The target is a putative restriction endonuclease domain-containing protein from Nonomuraea, possibly a single domain of it: MHQRVIYRLQRLLDDALPPEMEPVQTVNMLVSKKDYYIPDLVILPKDLPDSDGLMFSPKDMLLAVEVGSPSTKLRDEDVKVKAYAKAGIPFYWRVEPDEGPTLYVYELNGDTYGPPTAYKAGTQTTLSKPFPLALDPAQLLE

The starting binder is a nanobody, numbered sequentially along its chain: DVQLQASGGGSVQAGGSLRLSCVASQNINENFVIGWYRQVPGSQRERVALIVGGFTHYAGSVEGRFTISRDNAKNSIYLQMNNLKPEDSAVYYCRATNGNDYWGQGTQVTVSS

In silico complex, binder last:
Amino acid sequence: MHQRVIYRLQRLLDDALPPEMEPVQTVNMLVSKKDYYIPDLVILPKDLPDSDGLMFSPKDMLLAVEVGSPSTKLRDEDVKVKAYAKAGIPFYWRVEPDEGPTLYVYELNGDTYGPPTAYKAGTQTTLSKPFPLALDPAQLLE
Amino acid sequence: DVQLQASGGGSVQAGGSLRLSCVASQNINENFVIGWYRQVPGSQRERVALIVGGFTHYAGSVEGRFTISRDNAKNSIYLQMNNLKPEDSAVYYCRATNGNDYWGQGTQVTVSS
Repeated sequence: MHQRVIYRLQRLLDDALPPEMEPVQTVNMLVSKKDYYIPDLVILPKDLPDSDGLMFSPKDMLLAVEVGSPSTKLRDEDVKVKAYAKAGIPFYWRVEPDEGPTLYVYELNGDTYGPPTAYKAGTQTTLSKPFPLALDPAQLLE
Repeated sequence: DVQLQASGGGSVQAGGSLRLSCVASQNINENFVIGWYRQVPGSQRERVALIVGGFTHYAGSVEGRFTISRDNAKNSIYLQMNNLKPEDSAVYYCRATNGNDYWGQGTQVTVSS
């Protein structure tokens, strides 16, 4: 379930992204000397010159994505949302597969994200930010 | 048929500043991806700065010294270059894309030690 959602989302993003940007799964996001996170998916500029051990800076990330799993989602959501916002990532998406699925879109406002916009499965929506994307979240489970 | 006219290059001593400008012949809106690239003869063009939907990104070699910006009302793209180094010497090209890909003609930057 979780890995299939990530895969389907990556394909949708790859088809819609500007050619200068690419989706990458399971990167290490270094937020301090000893602290890092592993987002399920990020959007980066292509051809970054470093990438030692898939270790990337949050300043390189346009979007970070987390896909909920039944075992862990309730504990880590607030911690990750706050950490990604403090790291300056302009957009954060949370996908909840067991909510229909539902896509929650967060946009950075200062050093915190504003309230998310929820997009439920069964209706095609068109996002304009961070880039134009048409999707129905139902596509992530089908 | 968007044409990009680059200007603002020149010669400067190390530590100096230059401001590059790029004027588009038609409106460029927020849907355009905007960039500045540079090329030394015999090398590939490298991206130095990028704007995507309000997101800005810089090559590590210029971060903290260069600032990309855009003024949609003037159809203009800028690169402010501070604390210039001899290794910044190159032809600088502006780029705009919205599915179609448009390049400026280039402007030479020469930094002497």

All structures and effects on binding described here are computed predictions, not measurements.

The first round changes binder Val52 to Lys, His57 to Lys and Arg95 to Glu. Val52 rests against target Met21, His57 touches target Pro45 and hydrogen-bonds to Asp60, and Arg95 forms a salt bridge with target Glu20. Compared with the baseline, the best design so far, the variant shows a large loss of predicted affinity. No reliable binding pose emerges. Glu95 probably repels the carboxylate that arginine paired with, although the lysines may also contribute.

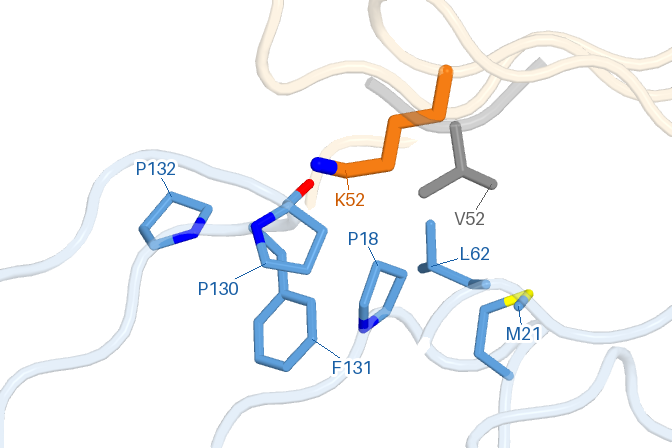
Val52 to Lys is overlaid on the baseline pose, with the old side chain gray, the new one orange, and target residues, including Met21 and Leu62, blue. The close-ups each come from a single predicted structure, whose polar contacts are dashed; only those that persist from model to model count as bonds in the text.

Round two changes binder Leu50 to Asn, Phe55 to Ile and Thr97 to His. Leu50 leans on target Glu20, which Thr97 grazes, while Phe55 in CDR2 sits among target Met21, Met61, Leu62 and Pro90. The predicted effect is to reduce binding sharply. The binder cannot be placed with confidence, perhaps because Asn50 and Ile55 offer less nonpolar surface.

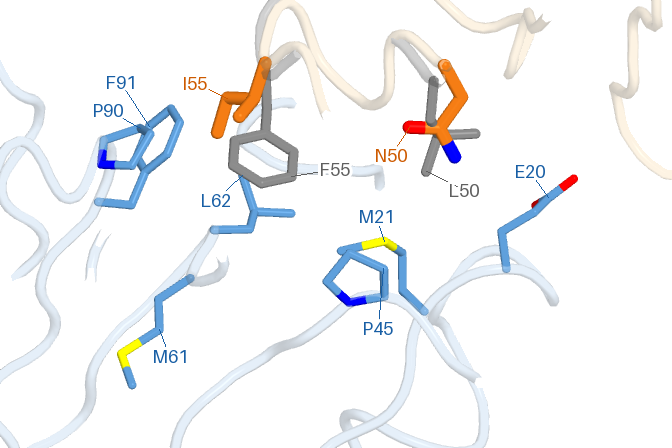
Phe55 to Ile and Leu50 to Asn are overlaid on the baseline pose near target Glu20, Met21 and Leu62.

Round three combines binder Val33 to Ile, Gly53 to Trp and Phe55 to Ile. Val33 in CDR1 contacts target Pro18 and Glu20, Gly53 brushes target Pro130, and Phe55 occupies its hydrophobic patch. Modelled with the target, this variant seems a much weaker binder. Its pose is uncertain, so crowding by the larger residues cannot be separated from loss of the ring.

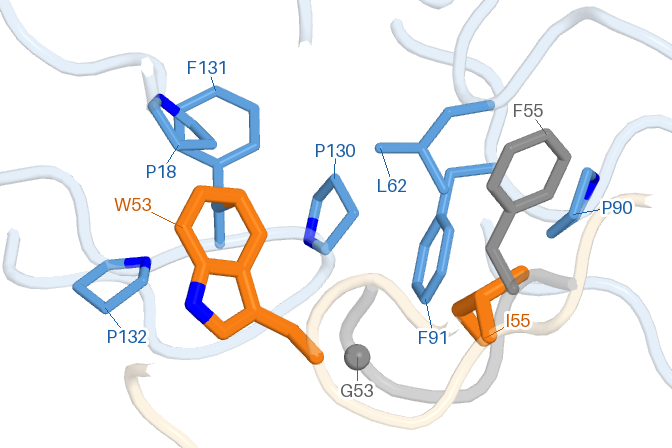
Phe55 to Ile and Gly53 to Trp appear with target Leu62, Pro90 and Pro130.

Round four changes binder Leu50 to Val, Phe55 to Leu and Thr97 to Tyr, revisiting the contacts with target Glu20 and the hydrophobic patch. Relative to the baseline, predicted affinity falls. Val50 no longer reaches the target, Leu55 lies against target Pro45, Asp60 and Leu62, and Tyr97 meets target Pro18 and Pro19. These new contacts apparently fail to repay the packing lost at Glu20 and Pro90.

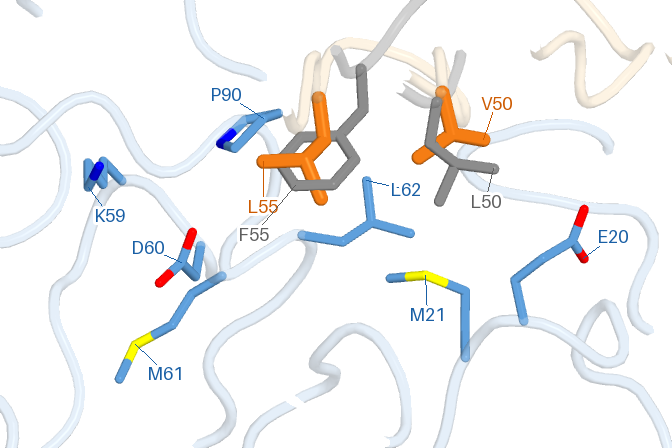
Phe55 to Leu and Leu50 to Val appear with target Glu20, Asp60 and Leu62.

Round five changes binder Leu50 to Asn, His57 to Tyr and Arg95 to His. Leu50 and Arg95 both engage target Glu20, while His57 bonds to target Asp60. Together the edits greatly reduce computed binding. No dependable pose results, but histidine, shorter and mostly neutral, is unlikely to sustain the arginine's salt bridge.

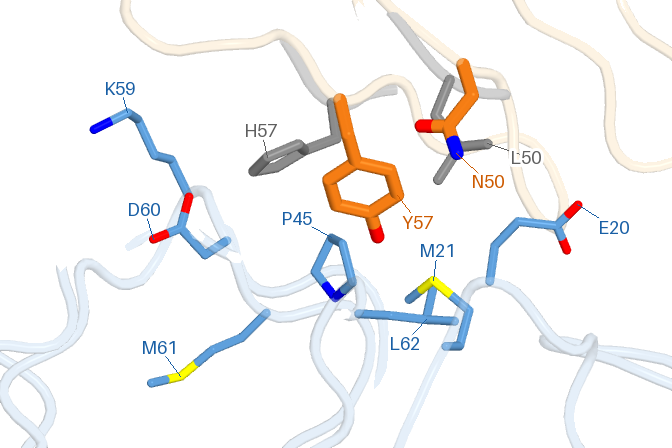
His57 to Tyr and Leu50 to Asn are overlaid on the baseline pose near target Glu20, Pro45 and Asp60.

Round six changes binder Gly53 to Leu, beside target Pro130, and Phe55 to Tyr, on the patch around target Leu62. The modelled variant appears to bind far more weakly. It has no convincing pose, so contacts cannot show whether the leucine, the added hydroxyl or their combination is responsible.

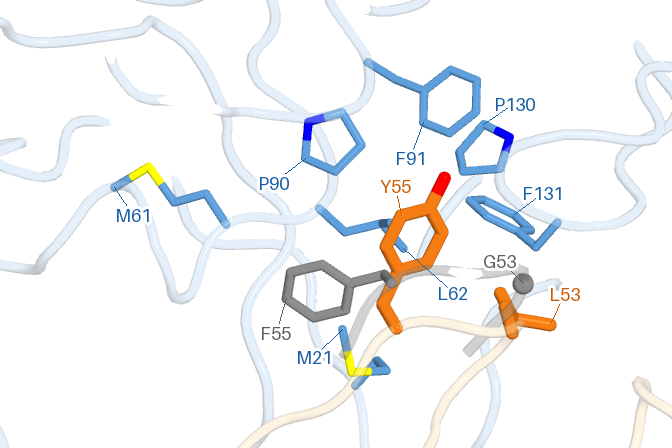
Phe55 to Tyr and Gly53 to Leu appear with target Leu62, Pro90 and Pro130.

Round seven changes binder Phe55 to Tyr, Arg95 to Tyr and Thr97 to Tyr, altering the ring on that patch and the CDR3 residues facing target Glu20. Against the baseline, the variant shows a steep drop in expected affinity. Its placement is unresolved, though removing the positive charge opposite Glu20 is a plausible cause.

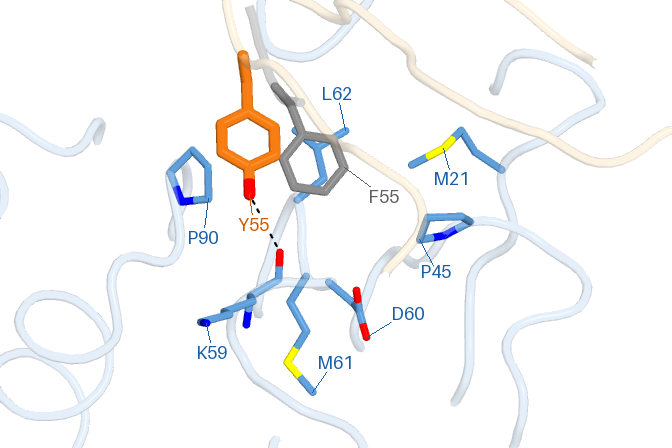
Phe55 to Tyr appears with target Met21, Met61, Leu62 and Pro90.

Round eight changes binder Gly53 to Gln, Phe55 to Tyr and His57 to Phe. On the target, the old residues meet Pro130, the Leu62 patch, and Pro45 with Asp60, respectively. The edits strengthen predicted binding, and all three enter the baseline. Gln53 reaches target Phe131, Tyr55 lies against Leu62, Pro90 and Phe91, and Phe57 covers Met21, Pro45, Asp60 and Leu62. Broader nonpolar packing seems to outweigh the lost histidine hydrogen bond. No single edit can be credited, and Tyr55 has already appeared in losing combinations.

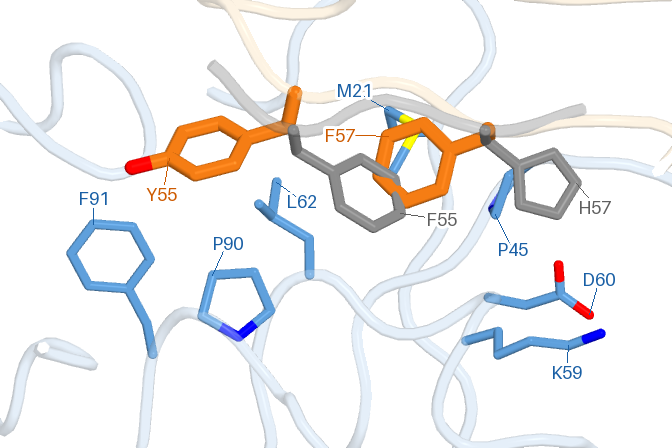
Phe55 to Tyr and His57 to Phe appear with target Pro45, Leu62, Pro90 and Phe91.

Round nine changes binder Gln53 to Glu, at target Phe131, and Tyr55 to Thr, at target Leu62, Pro90 and Phe91. In the modelled complex, this looks a much weaker binder than the new baseline. Glu53 touches target Pro130 and Phe131, but Thr55 keeps only Leu62. Threonine is probably too small to span the patch, and the new charge may add a cost.

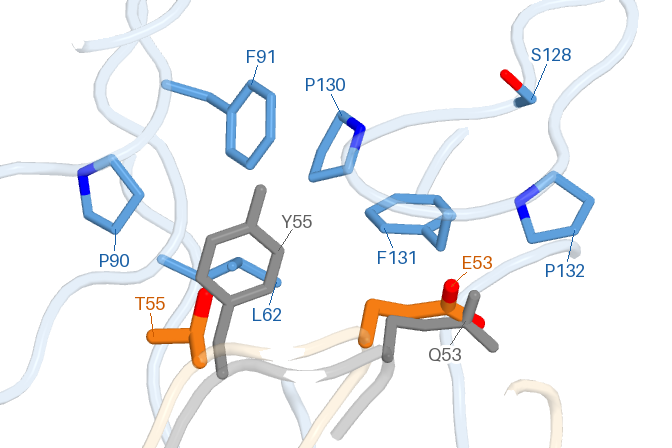
Tyr55 to Thr and Gln53 to Glu appear with target Leu62, Phe91 and Phe131.

Round ten changes binder Gln53 to Leu and Asn98 to Arg. Gln53 rests on target Phe131, and Asn98 skims target Pro19. Compared with the baseline, the variant loses predicted affinity. Leu53 keeps Phe131 and adds target Pro18, while Arg98 finds no lasting partner. These contacts do not readily explain the loss.

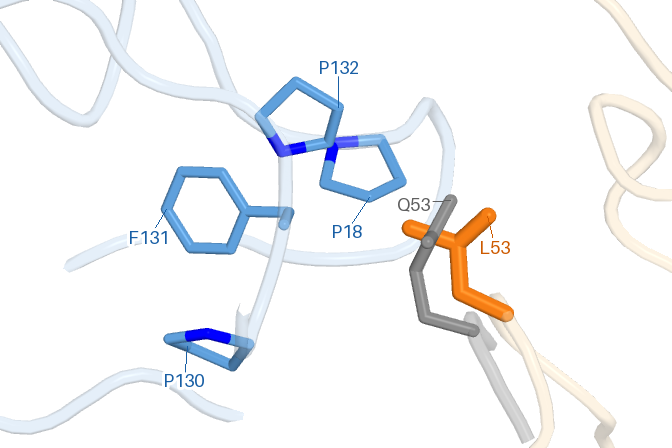
Gln53 to Leu appears with target Pro18, Pro130 and Phe131.

Round eleven changes binder Glu30 to Asp, Val52 to Ile and Gln53 to Leu. Glu30 has no stable target contact, Val52 touches target Pro18 and Met21, and Gln53 meets Phe131. The computed effect is weaker binding. Ile52 trades Pro18 for target Glu20, and Leu53 picks up Pro18. Binder Arg47 loses a salt bridge to Glu20 and a hydrogen bond to the backbone of target Lys46, suggesting that the binder sits differently.

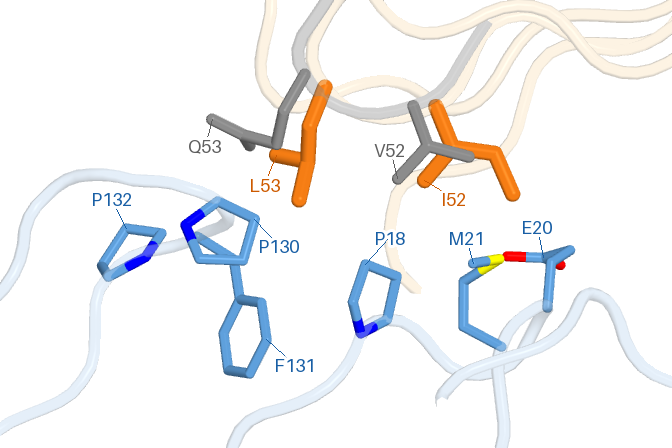
Gln53 to Leu and Val52 to Ile appear with target Pro18, Glu20, Met21 and Phe131.

Round twelve changes binder Tyr55 to Trp, Thr97 to Val and Gly99 to Ala. Tyr55 spans target Leu62, Pro90 and Phe91, while the other two graze target Pro19. The modelled variant seems about equal as a binder, so the baseline stays. Trp55 keeps the same partners, Val97 settles against Pro19, and Ala99 makes no consistent contact. The patch apparently accepts a larger aromatic ring.

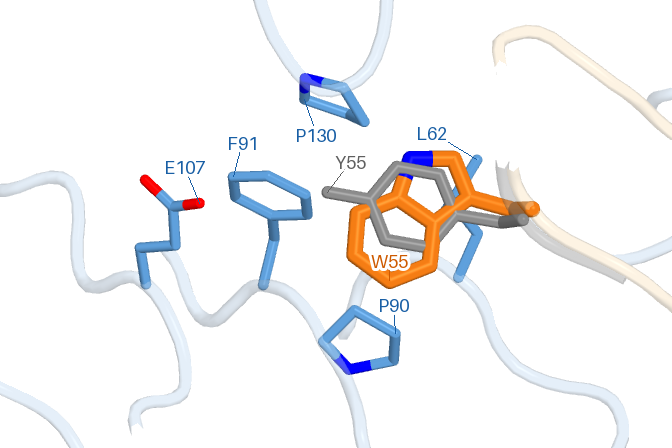
Tyr55 to Trp appears with target Leu62, Pro90 and Phe91.

Round thirteen changes binder Val33 to Met, Gln53 to Val and Tyr55 to Met. On the target, Val33 now touches Pro19 and Glu20, Gln53 meets Phe131, and Tyr55 covers the patch around Pro90. Predicted affinity falls far below the baseline's. No trustworthy pose is found, but flexible methionine may substitute poorly for the flat ring at position 55.

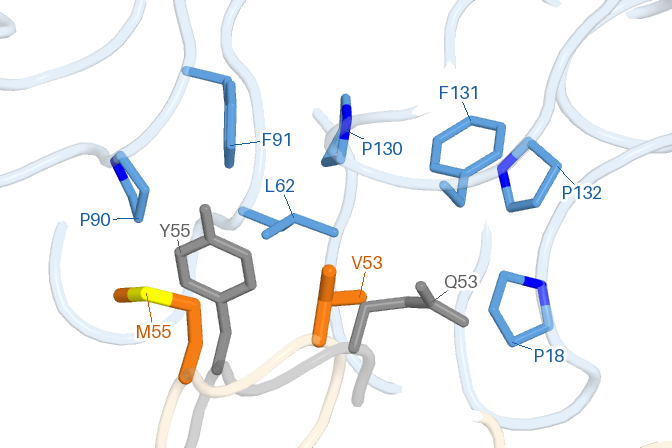
Tyr55 to Met and Gln53 to Val appear with target Pro90, Phe91 and Phe131.

Round fourteen changes binder Asn31 to Phe and Phe32 to Trp, CDR1 positions with no persistent target contact. The pair improves predicted binding and is carried forward. Trp32 reaches target Pro132, while Phe31 remains unengaged. Binder Val33 shifts from target Pro19 to Pro18, binder Val52 gains target Leu62, and binder Arg47 exchanges its polar contacts for packing against target Pro45. An indole against a proline ring plausibly explains the gain, although Phe31 may help by reshaping the loop.

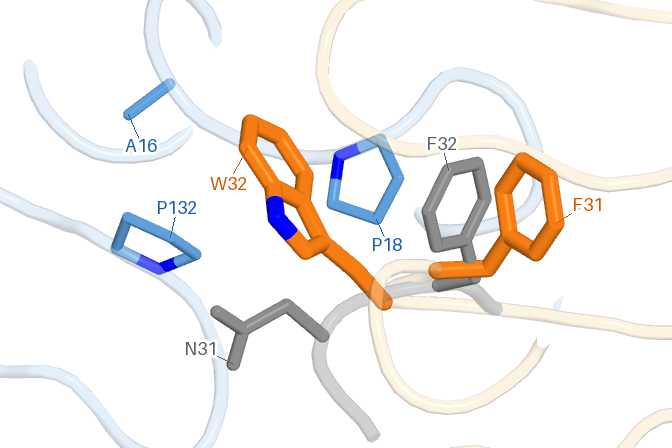
Phe32 to Trp and Asn31 to Phe appear near target Ala16, Pro18 and Pro132, with the old binder overlaid on the new pose.

Round fifteen changes binder Glu30 to Asp, Gln53 to Leu and Thr56 to Gly. Of these, only Gln53 steadily engages the target, now touching Pro130 and hydrogen-bonding to its backbone. Modelled in complex, the variant seems a far weaker binder. Leu53 contacts target Pro130 and Phe131 but cannot form that bond, which probably matters, and Gly56 may loosen CDR2.

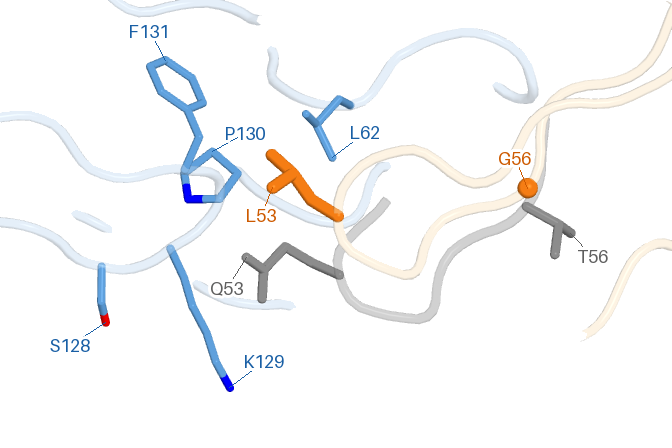
Gln53 to Leu and Thr56 to Gly appear with target Lys129, Pro130 and Phe131.

Round sixteen changes binder Gln53 to Leu, Thr56 to Gly and Asn98 to Arg. Again only Gln53 holds the target, at Pro130. The edits markedly reduce expected binding. No credible pose remains, and the missing amide and a more flexible loop are again likely causes.

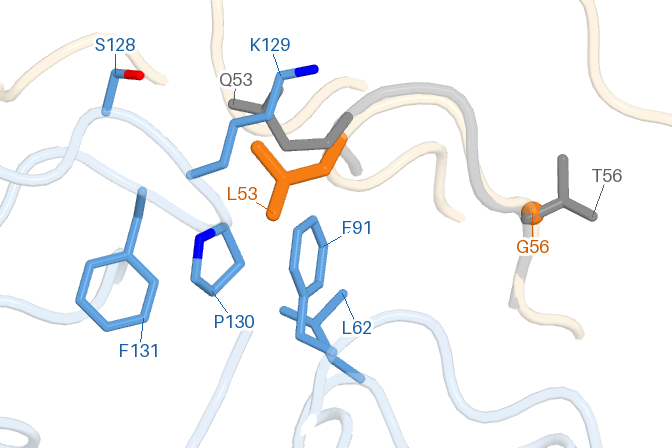
Gln53 to Leu and Thr56 to Gly are overlaid on the baseline pose near target Phe91, Pro130 and Phe131.

The best design overall comes from round fourteen and carries Asn31 to Phe, Phe32 to Trp, Gly53 to Gln, Phe55 to Tyr and His57 to Phe. It is predicted to bind far better than the start, with moderate confidence in its interface.

Its sequence is: DVQLQASGGGSVQAGGSLRLSCVASQNINEFWVIGWYRQVPGSQRERVALIVQGYTFYAGSVEGRFTISRDNAKNSIYLQMNNLKPEDSAVYYCRATNGNDYWGQGTQVTVSS

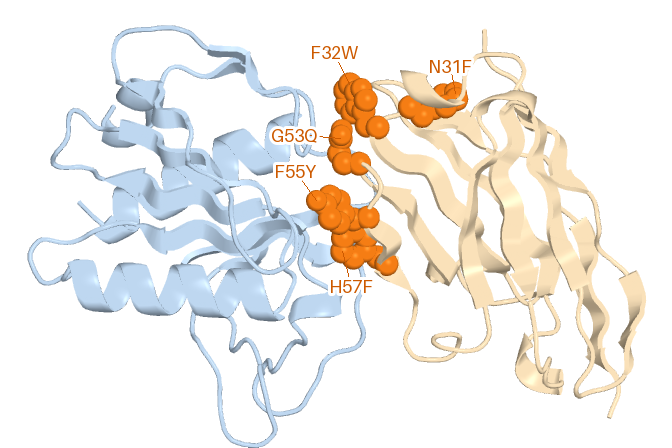
The final complex shows the target in pale blue and the binder in pale orange, with side chains that differ from the start as orange spheres.

Against this target, the predictions favor aromatic packing on a proline-rich surface, flanked by polar anchors. Binder position 55 suits tyrosine, or apparently tryptophan, against target Pro90 and Phe91. Position 57 suits phenylalanine over target Pro45, Asp60, Met61 and Leu62, and position 32 suits tryptophan at target Pro132. Binder Val33, Leu50 and Val52 supply aliphatic packing alongside. The favored anchors are binder Gln53 at the backbone of target Pro130, binder Arg95 opposite target Glu20, and the unedited binder Glu63 opposite target Lys59.

The predictions disfavor designs with a nonaromatic residue at 55, a smaller residue at 50, leucine, valine or glutamate in place of Gln53, glycine at 56, or no arginine at 95. Because every round combines edits, each of these preferences is an inference that may depend on the neighboring residues.